User: How does a binder grip a helical surface crowded with charges of both signs, with little hydrophobic area between them? My target is a DUF465 domain-containing protein from Xanthomonadales.

Target: MFENQQRDDVEKFIGTSKDTRRLYFRHQELNDKLDNAGRGCLALSDEELRRMKMEKLQAKTQLERMWDTWQASGPH

Starting nanobody: QLQLVESGGGLVQAGGSMRLSCAASRNTERDPMGWHRQAPGKQRELVAKIFLSSTTYADSVKGRFTISRDNTKNTVYLQMNSLKVEDTAVYYCAADSVDSDPDYWGQGTQVTVSS

Backbone model:
Amino acid sequence: MFENQQRDDVEKFIGTSKDTRRLYFRHQELNDKLDNAGRGCLALSDEELRRMKMEKLQAKTQLERMWDTWQASGPH
Amino acid sequence: QLQLVESGGGLVQAGGSMRLSCAASRNTERDPMGWHRQAPGKQRELVAKIFLSSTTYADSVKGRFTISRDNTKNTVYLQMNSLKVEDTAVYYCAADSVDSDPDYWGQGTQVTVSS
Repeated sequence: MFENQQRDDVEKFIGTSKDTRRLYFRHQELNDKLDNAGRGCLALSDEELRRMKMEKLQAKTQLERMWDTWQASGPH
Repeated sequence: QLQLVESGGGLVQAGGSMRLSCAASRNTERDPMGWHRQAPGKQRELVAKIFLSSTTYADSVKGRFTISRDNTKNTVYLQMNSLKVEDTAVYYCAADSVDSDPDYWGQGTQVTVSS
């Protein structure tokens, strides 16, 4: 998440609130689980895969909105 | 449920150095951690904070104090160099929301800097 951004800025952003931290680390967890499932290292049902892919997309979208708001609020 | 225990405080001469430790009861790698201090008759103030690799310091301690962590020991450190009498305070380890109203505090450790 945010691979094209400066690491110090991303870490400042994640640290801004409990909700941002929770959402960021949940997205990381879903990404890791989906990667493991794609490699055959974790068995997930088709329903679980669909649900996790949807949750990952929702988390990404919300983090991007929160990032844009944070960036617009001034220097950090 | 997070317990924080500070150690390493004591008496030190001005110009000296001291390292404080904050042992956490669980992994805090994903939590903001920090140090506050409270001098007699003053409000508690943020001294330093760390989250992941990002660190921030109060202007009064920049260049003299260094916050760090060892995630394998669940411990956060405050290295204090070039100590001044005005650094005399009770130092508190804090976690989560460390900028404003931390959710967790340690019991505090006294640092006394004598001239």

Model: It must pair charges while covering the exposed carbon. Here binder Asp96 and Asp103 form salt bridges with target Arg21 and Lys18 respectively, Ser53 hydrogen-bonds to target Glu11, and Phe51 covers target Glu11, Ile14, Gly15, Arg21 and Phe25. All structures and outcomes are computed, not measured. Numbering is sequential along each chain; residues cited from 30 upward are the binder's, lower ones the target's.

User: Is a candidate with arginine 30 to lysine, phenylalanine 51 to glutamate, aspartate 96 to tyrosine and aspartate 103 to threonine worse at binding?

Model: Yes, it is predicted to be worse, with no reliable pose. Removing both aspartates and putting a charge on the hydrophobic patch could each hurt. The starting design remains the parent, the best so far.

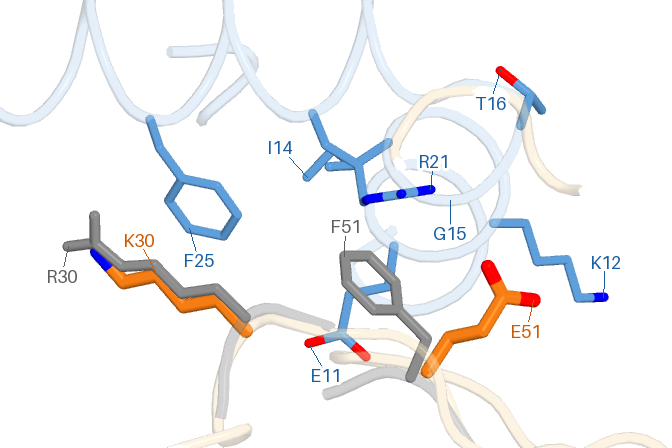
Phenylalanine 51 to glutamate and arginine 30 to lysine, overlaid on the parent's pose near target Ile14 and Phe25, with old side chains gray, new ones orange and target residues blue. The close-ups each come from a single predicted structure, whose polar contacts are dashed; the text goes by what most predictions agree on, which may be fewer bonds.

User: Does proline 32 to isoleucine make the binder less effective?

Model: No, it is predicted to be far more effective, and becomes the parent. Both residues rest against target Arg21, but Asp96 gains a salt bridge to Lys18, and Val98 now meets Arg21, while some Glu11 contacts disappear. Replacing rigid proline may let the loops settle differently.

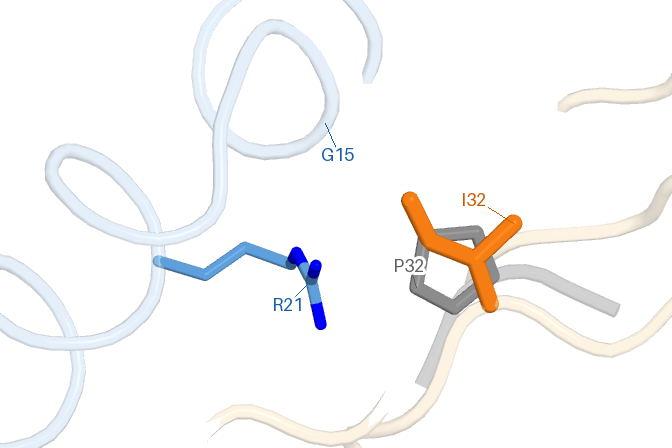
Proline 32 to isoleucine, beside target Gly15 and Arg21.

User: Do serine 53 to aspartate and serine 54 to asparagine compromise recognition?

Model: Yes, severely in the model, which finds no dependable pose. Aspartate replaces a hydroxyl bonded to target Glu11, so repulsion is plausible.

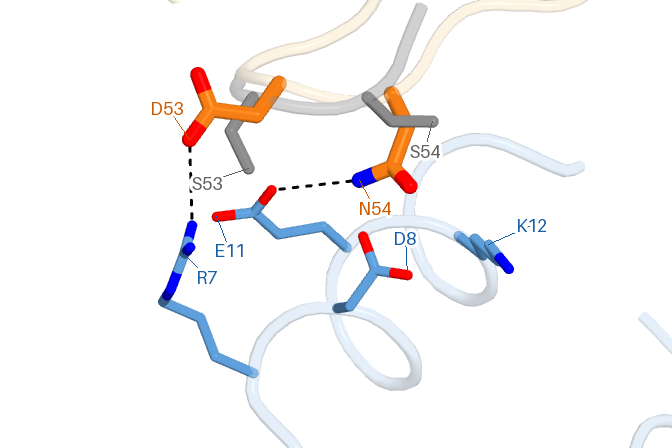
Serine 53 to aspartate and serine 54 to asparagine, near target Asp8 and Glu11.

User: Does phenylalanine 51 to methionine with aspartate 96 to glutamate lose or gain affinity?

Model: It loses much predicted affinity. Met51 lacks the ring's contact with target Phe25, though Leu52 picks that up. Glu96 loses the salt bridges to Lys18 and Arg21, suggesting that reach matters as well as charge.

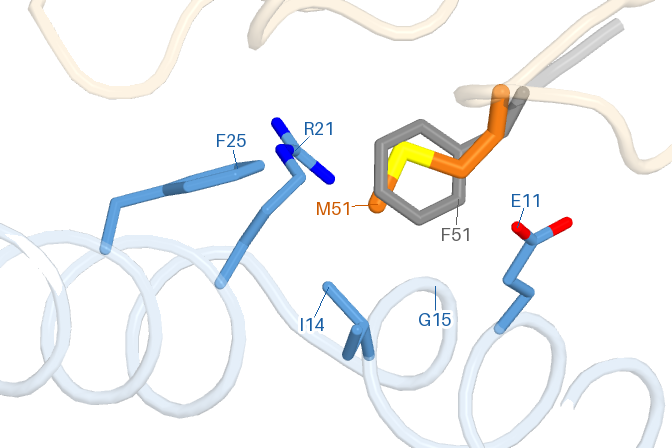
Phenylalanine 51 to methionine, by target Ile14, Arg21 and Phe25.

User: Is serine 53 to aspartate alone worse than the parent?

Model: Yes, predicted binding is far worse, and the pose is uncertain. This mutation suffices for the damage, probably by facing target Glu11 with another carboxylate.

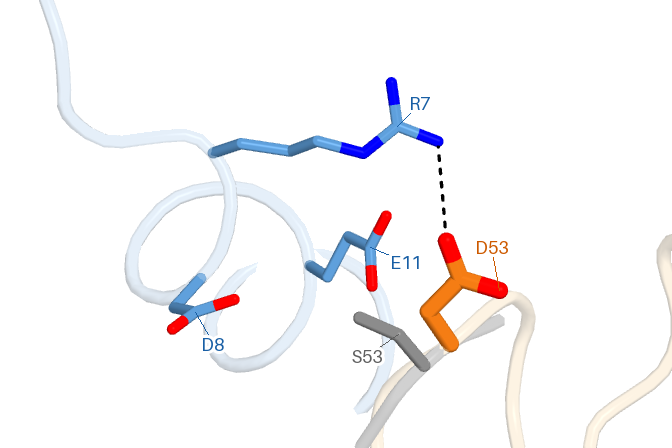
Serine 53 to aspartate, near target Arg7, Asp8 and Glu11.

User: Do phenylalanine 51 to leucine and valine 98 to isoleucine make binding less effective?

Model: No, it is modelled as about equally effective, so the parent stays. Leu51 keeps target Ile14 and Arg21 but releases Gly15 and Phe25, and positions 98 and 103 lose Lys18. New contacts, including Leu52 against Phe25, may compensate.

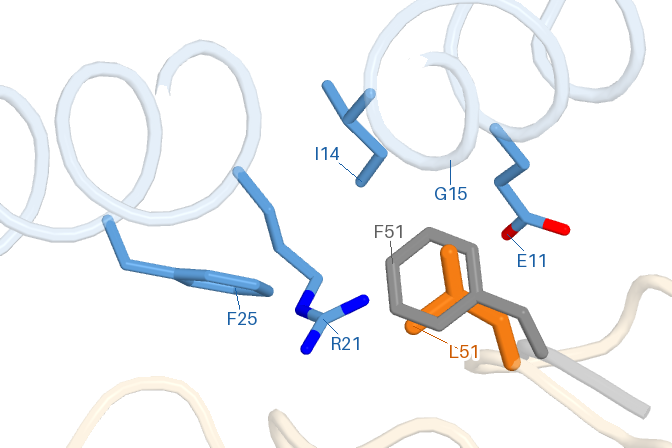
Phenylalanine 51 to leucine, by target Ile14, Arg21 and Phe25.

User: Does serine 100 to alanine compromise recognition?

Model: No, predicted recognition is essentially unaffected, and the parent is kept. The hydrogen bond to target Lys18 involves backbone and survives without the hydroxyl.

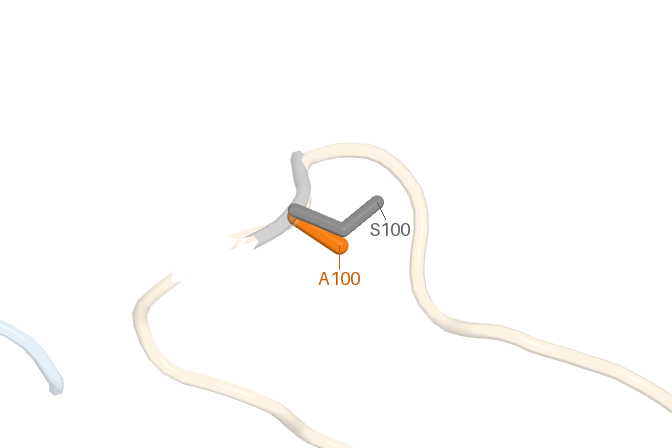
Serine 100 to alanine, with no target residue near enough to draw.

User: Does serine 54 to asparagine alone lose or gain affinity?

Model: Computed affinity falls sharply, and no trustworthy pose emerges. Ser54 only grazes target Glu11 and Lys12, so its contacts do not explain this.

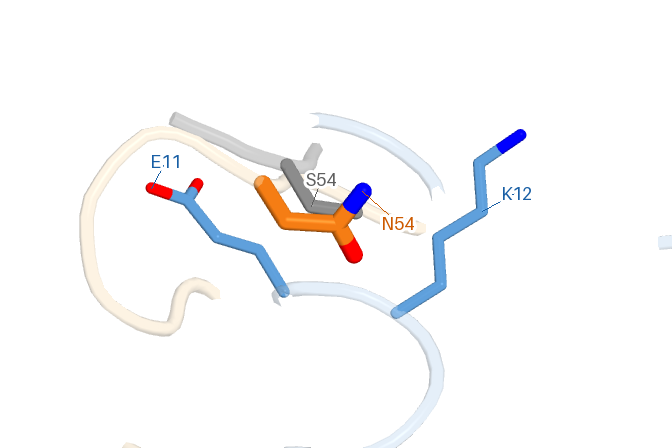
Serine 54 to asparagine, beside target Glu11 and Lys12.

User: Is a candidate with arginine 30 to lysine, phenylalanine 51 to threonine, leucine 52 to phenylalanine and valine 98 to methionine a worse binder?

Model: Yes, far worse by prediction, and it cannot be placed reliably. The original residues all lie against the target, two on Phe25, so disrupted packing is plausible, though no single mutation can be blamed.

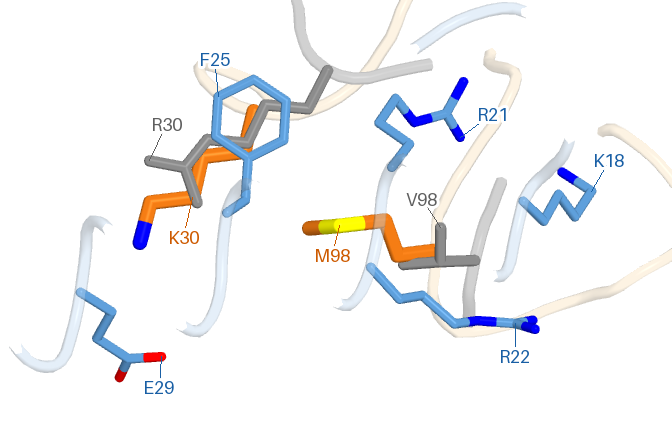
Valine 98 to methionine and arginine 30 to lysine, near target Arg22 and Phe25.

User: Do leucine 52 to tyrosine, serine 54 to glycine, aspartate 96 to threonine and serine 100 to alanine make binding less effective?

Model: Yes, it is expected to be much less effective, with the pose unresolved. Thr96 cannot form salt bridges with target Lys18 and Arg21, though the mutations near Glu11 may also contribute.

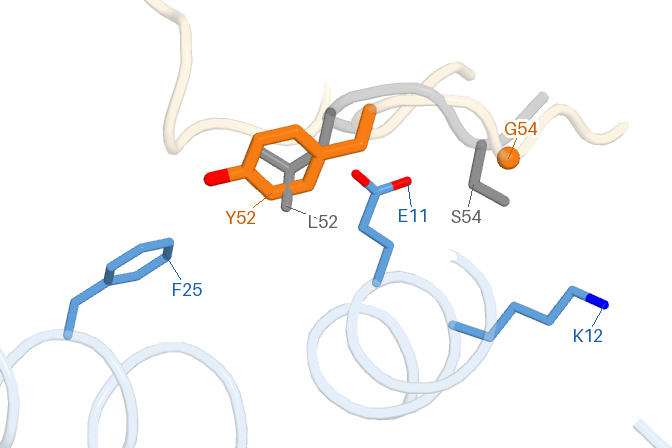
Leucine 52 to tyrosine and serine 54 to glycine, near target Glu11, Lys12 and Phe25.

User: Does serine 53 to aspartate with serine 100 to alanine compromise recognition?

Model: Yes, predicted recognition suffers badly, leaving no clear pose. The single mutations point to Asp53, presumably repelled by target Glu11.

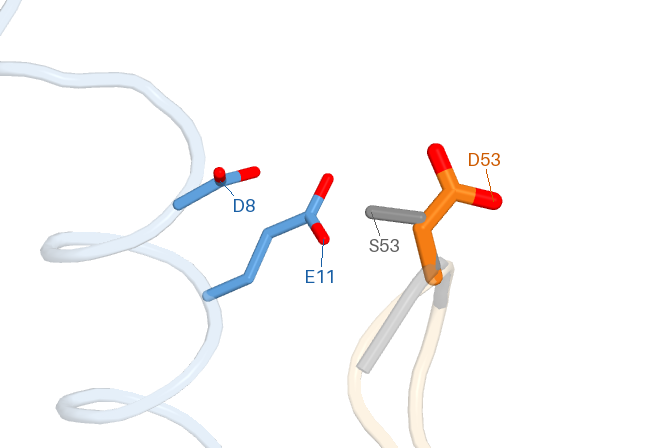
Serine 53 to aspartate, beside target Asp8 and Glu11.

User: Is affinity lost or gained with serine 54 to threonine, aspartate 96 to serine, aspartate 101 to tyrosine and aspartate 103 to proline?

Model: Much is lost in the prediction. Thr54 hydrogen-bonds to target Glu11 and Ser96 to Arg21, while Tyr101 merely brushes Lys18. The salt bridges from 96 and 103 vanish, and neutral hydrogen bonds seem a poor substitute.

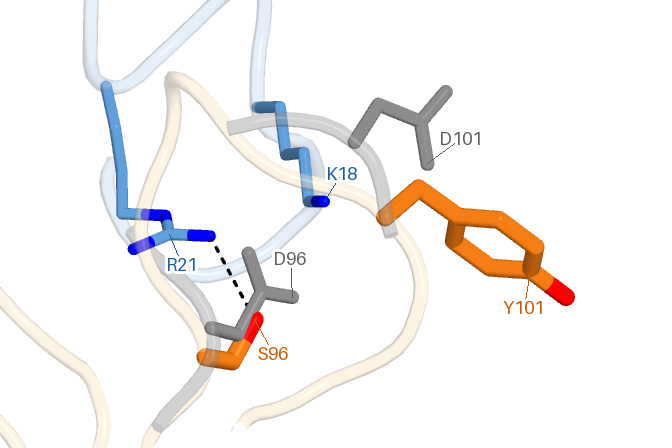
Aspartate 96 to serine and aspartate 101 to tyrosine, near target Lys18 and Arg21.

User: Is a candidate with serine 54 to asparagine, serine 97 to alanine, valine 98 to isoleucine and aspartate 101 to glutamate worse at binding?

Model: No, it is predicted to be better, and becomes the parent. Asn54 and Ala97 gain backbone hydrogen bonds with target Glu11 and Lys18 respectively. Ile98 trades Lys18 for Phe25, and the longer Glu101 lies along Lys18 and forms a salt bridge with Arg22. Credit cannot be divided, but asparagine, harmful alone, evidently depends on its context.

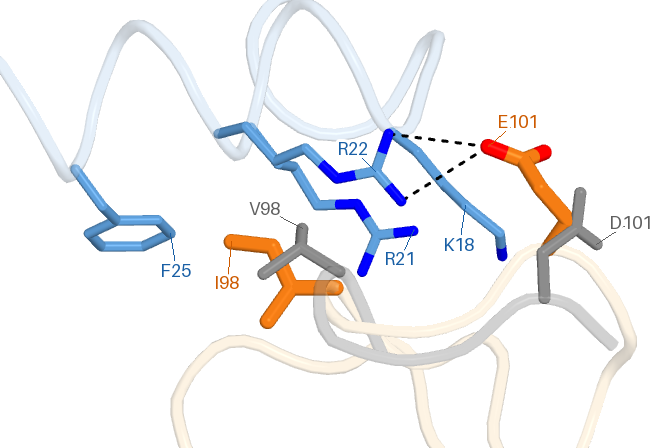
Valine 98 to isoleucine and aspartate 101 to glutamate, near target Lys18, Arg22 and Phe25.

User: Do isoleucine 32 to leucine and serine 100 to glutamine make the binder less effective?

Model: Yes, less effective in the model, although Glu101 gains a salt bridge to target Lys18. Gln100 keeps the backbone bond, but Leu32 only skims Gly15 and Arg21, where isoleucine nestles. Side-chain branching may matter here.

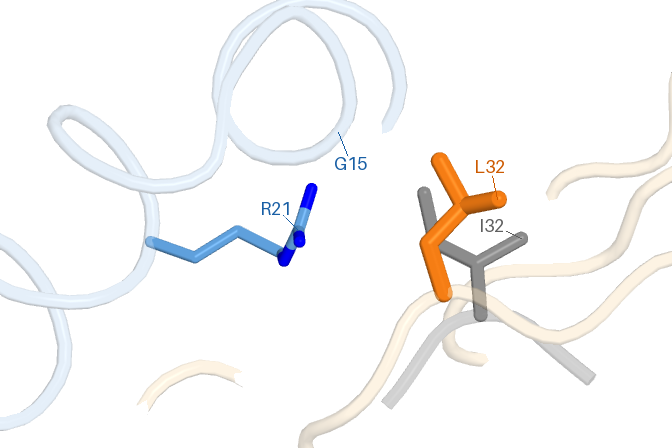
Isoleucine 32 to leucine, beside target Gly15 and Arg21.

User: Do phenylalanine 51 to histidine and asparagine 54 to glutamine compromise recognition?

Model: Yes, computed recognition drops steeply. Gln54 hydrogen-bonds to target Asp8 and Glu11, but His51 loses Gly15 and Phe25. Leucine loses those too without such a penalty, so histidine's polarity or the longer glutamine may be responsible.

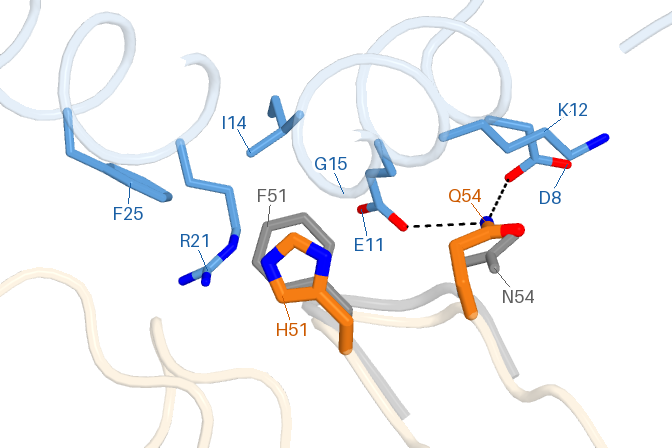
Phenylalanine 51 to histidine and asparagine 54 to glutamine, near target Asp8, Glu11 and Ile14.

User: Does phenylalanine 51 to leucine with proline 102 to isoleucine lose or gain affinity?

Model: It gains predicted affinity and becomes the parent. Leu51 holds target Ile14 and Arg21, Leu52 takes over Phe25, and Ser100 adds a backbone bond with Arg22, while Gly15 packing and Asp103's salt bridge go. Ile102 only brushes Lys18, where proline has no steady contact, so it may act through loop shape, though its effect is not isolated.

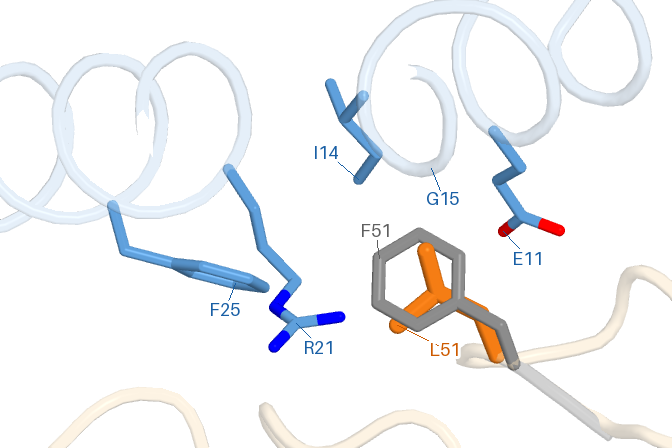
Phenylalanine 51 to leucine, among target Ile14, Gly15, Arg21 and Phe25.

User: Which design is best overall, and what does this target want?

Model: That candidate is best, predicted to bind far better than the start, with a confidently modelled interface. It carries Ile32, Leu51, Asn54, Ala97, Ile98, Glu101 and Ile102.

Final sequence: QLQLVESGGGLVQAGGSMRLSCAASRNTERDIMGWHRQAPGKQRELVAKILLSNTTYADSVKGRFTISRDNTKNTVYLQMNSLKVEDTAVYYCAADAIDSEIDYWGQGTQVTVSS

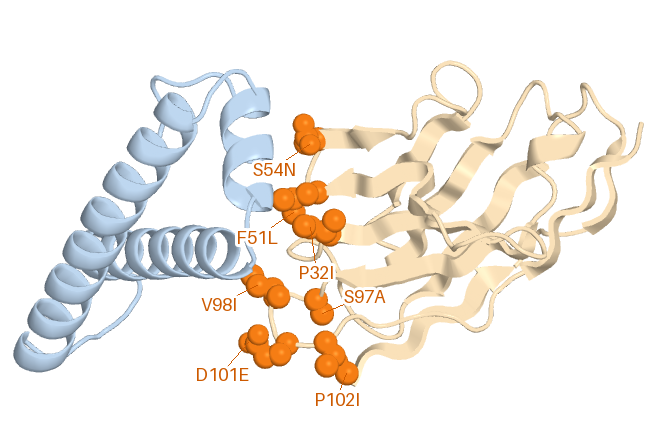
The final complex, with the target pale blue, the binder pale orange and mutated side chains as orange spheres.

The predictions favor acids facing the target's basic residues: Asp96 for Lys18 and Arg21, and Glu101 for Arg22. They favor hydrophobic side chains on Ile14, Phe25 and the arginines' carbon stems: isoleucine at 32, leucine or phenylalanine at 51, leucine at 52, and isoleucine or valine at 98. Target Glu11 suits the hydroxyl of Ser53, while position 100 bonds through backbone and tolerates alanine.

They disfavor aspartate at 53 and combinations that replace Asp96 or put a polar residue at 51, and they accept asparagine at 54 only alongside suitable mutations elsewhere.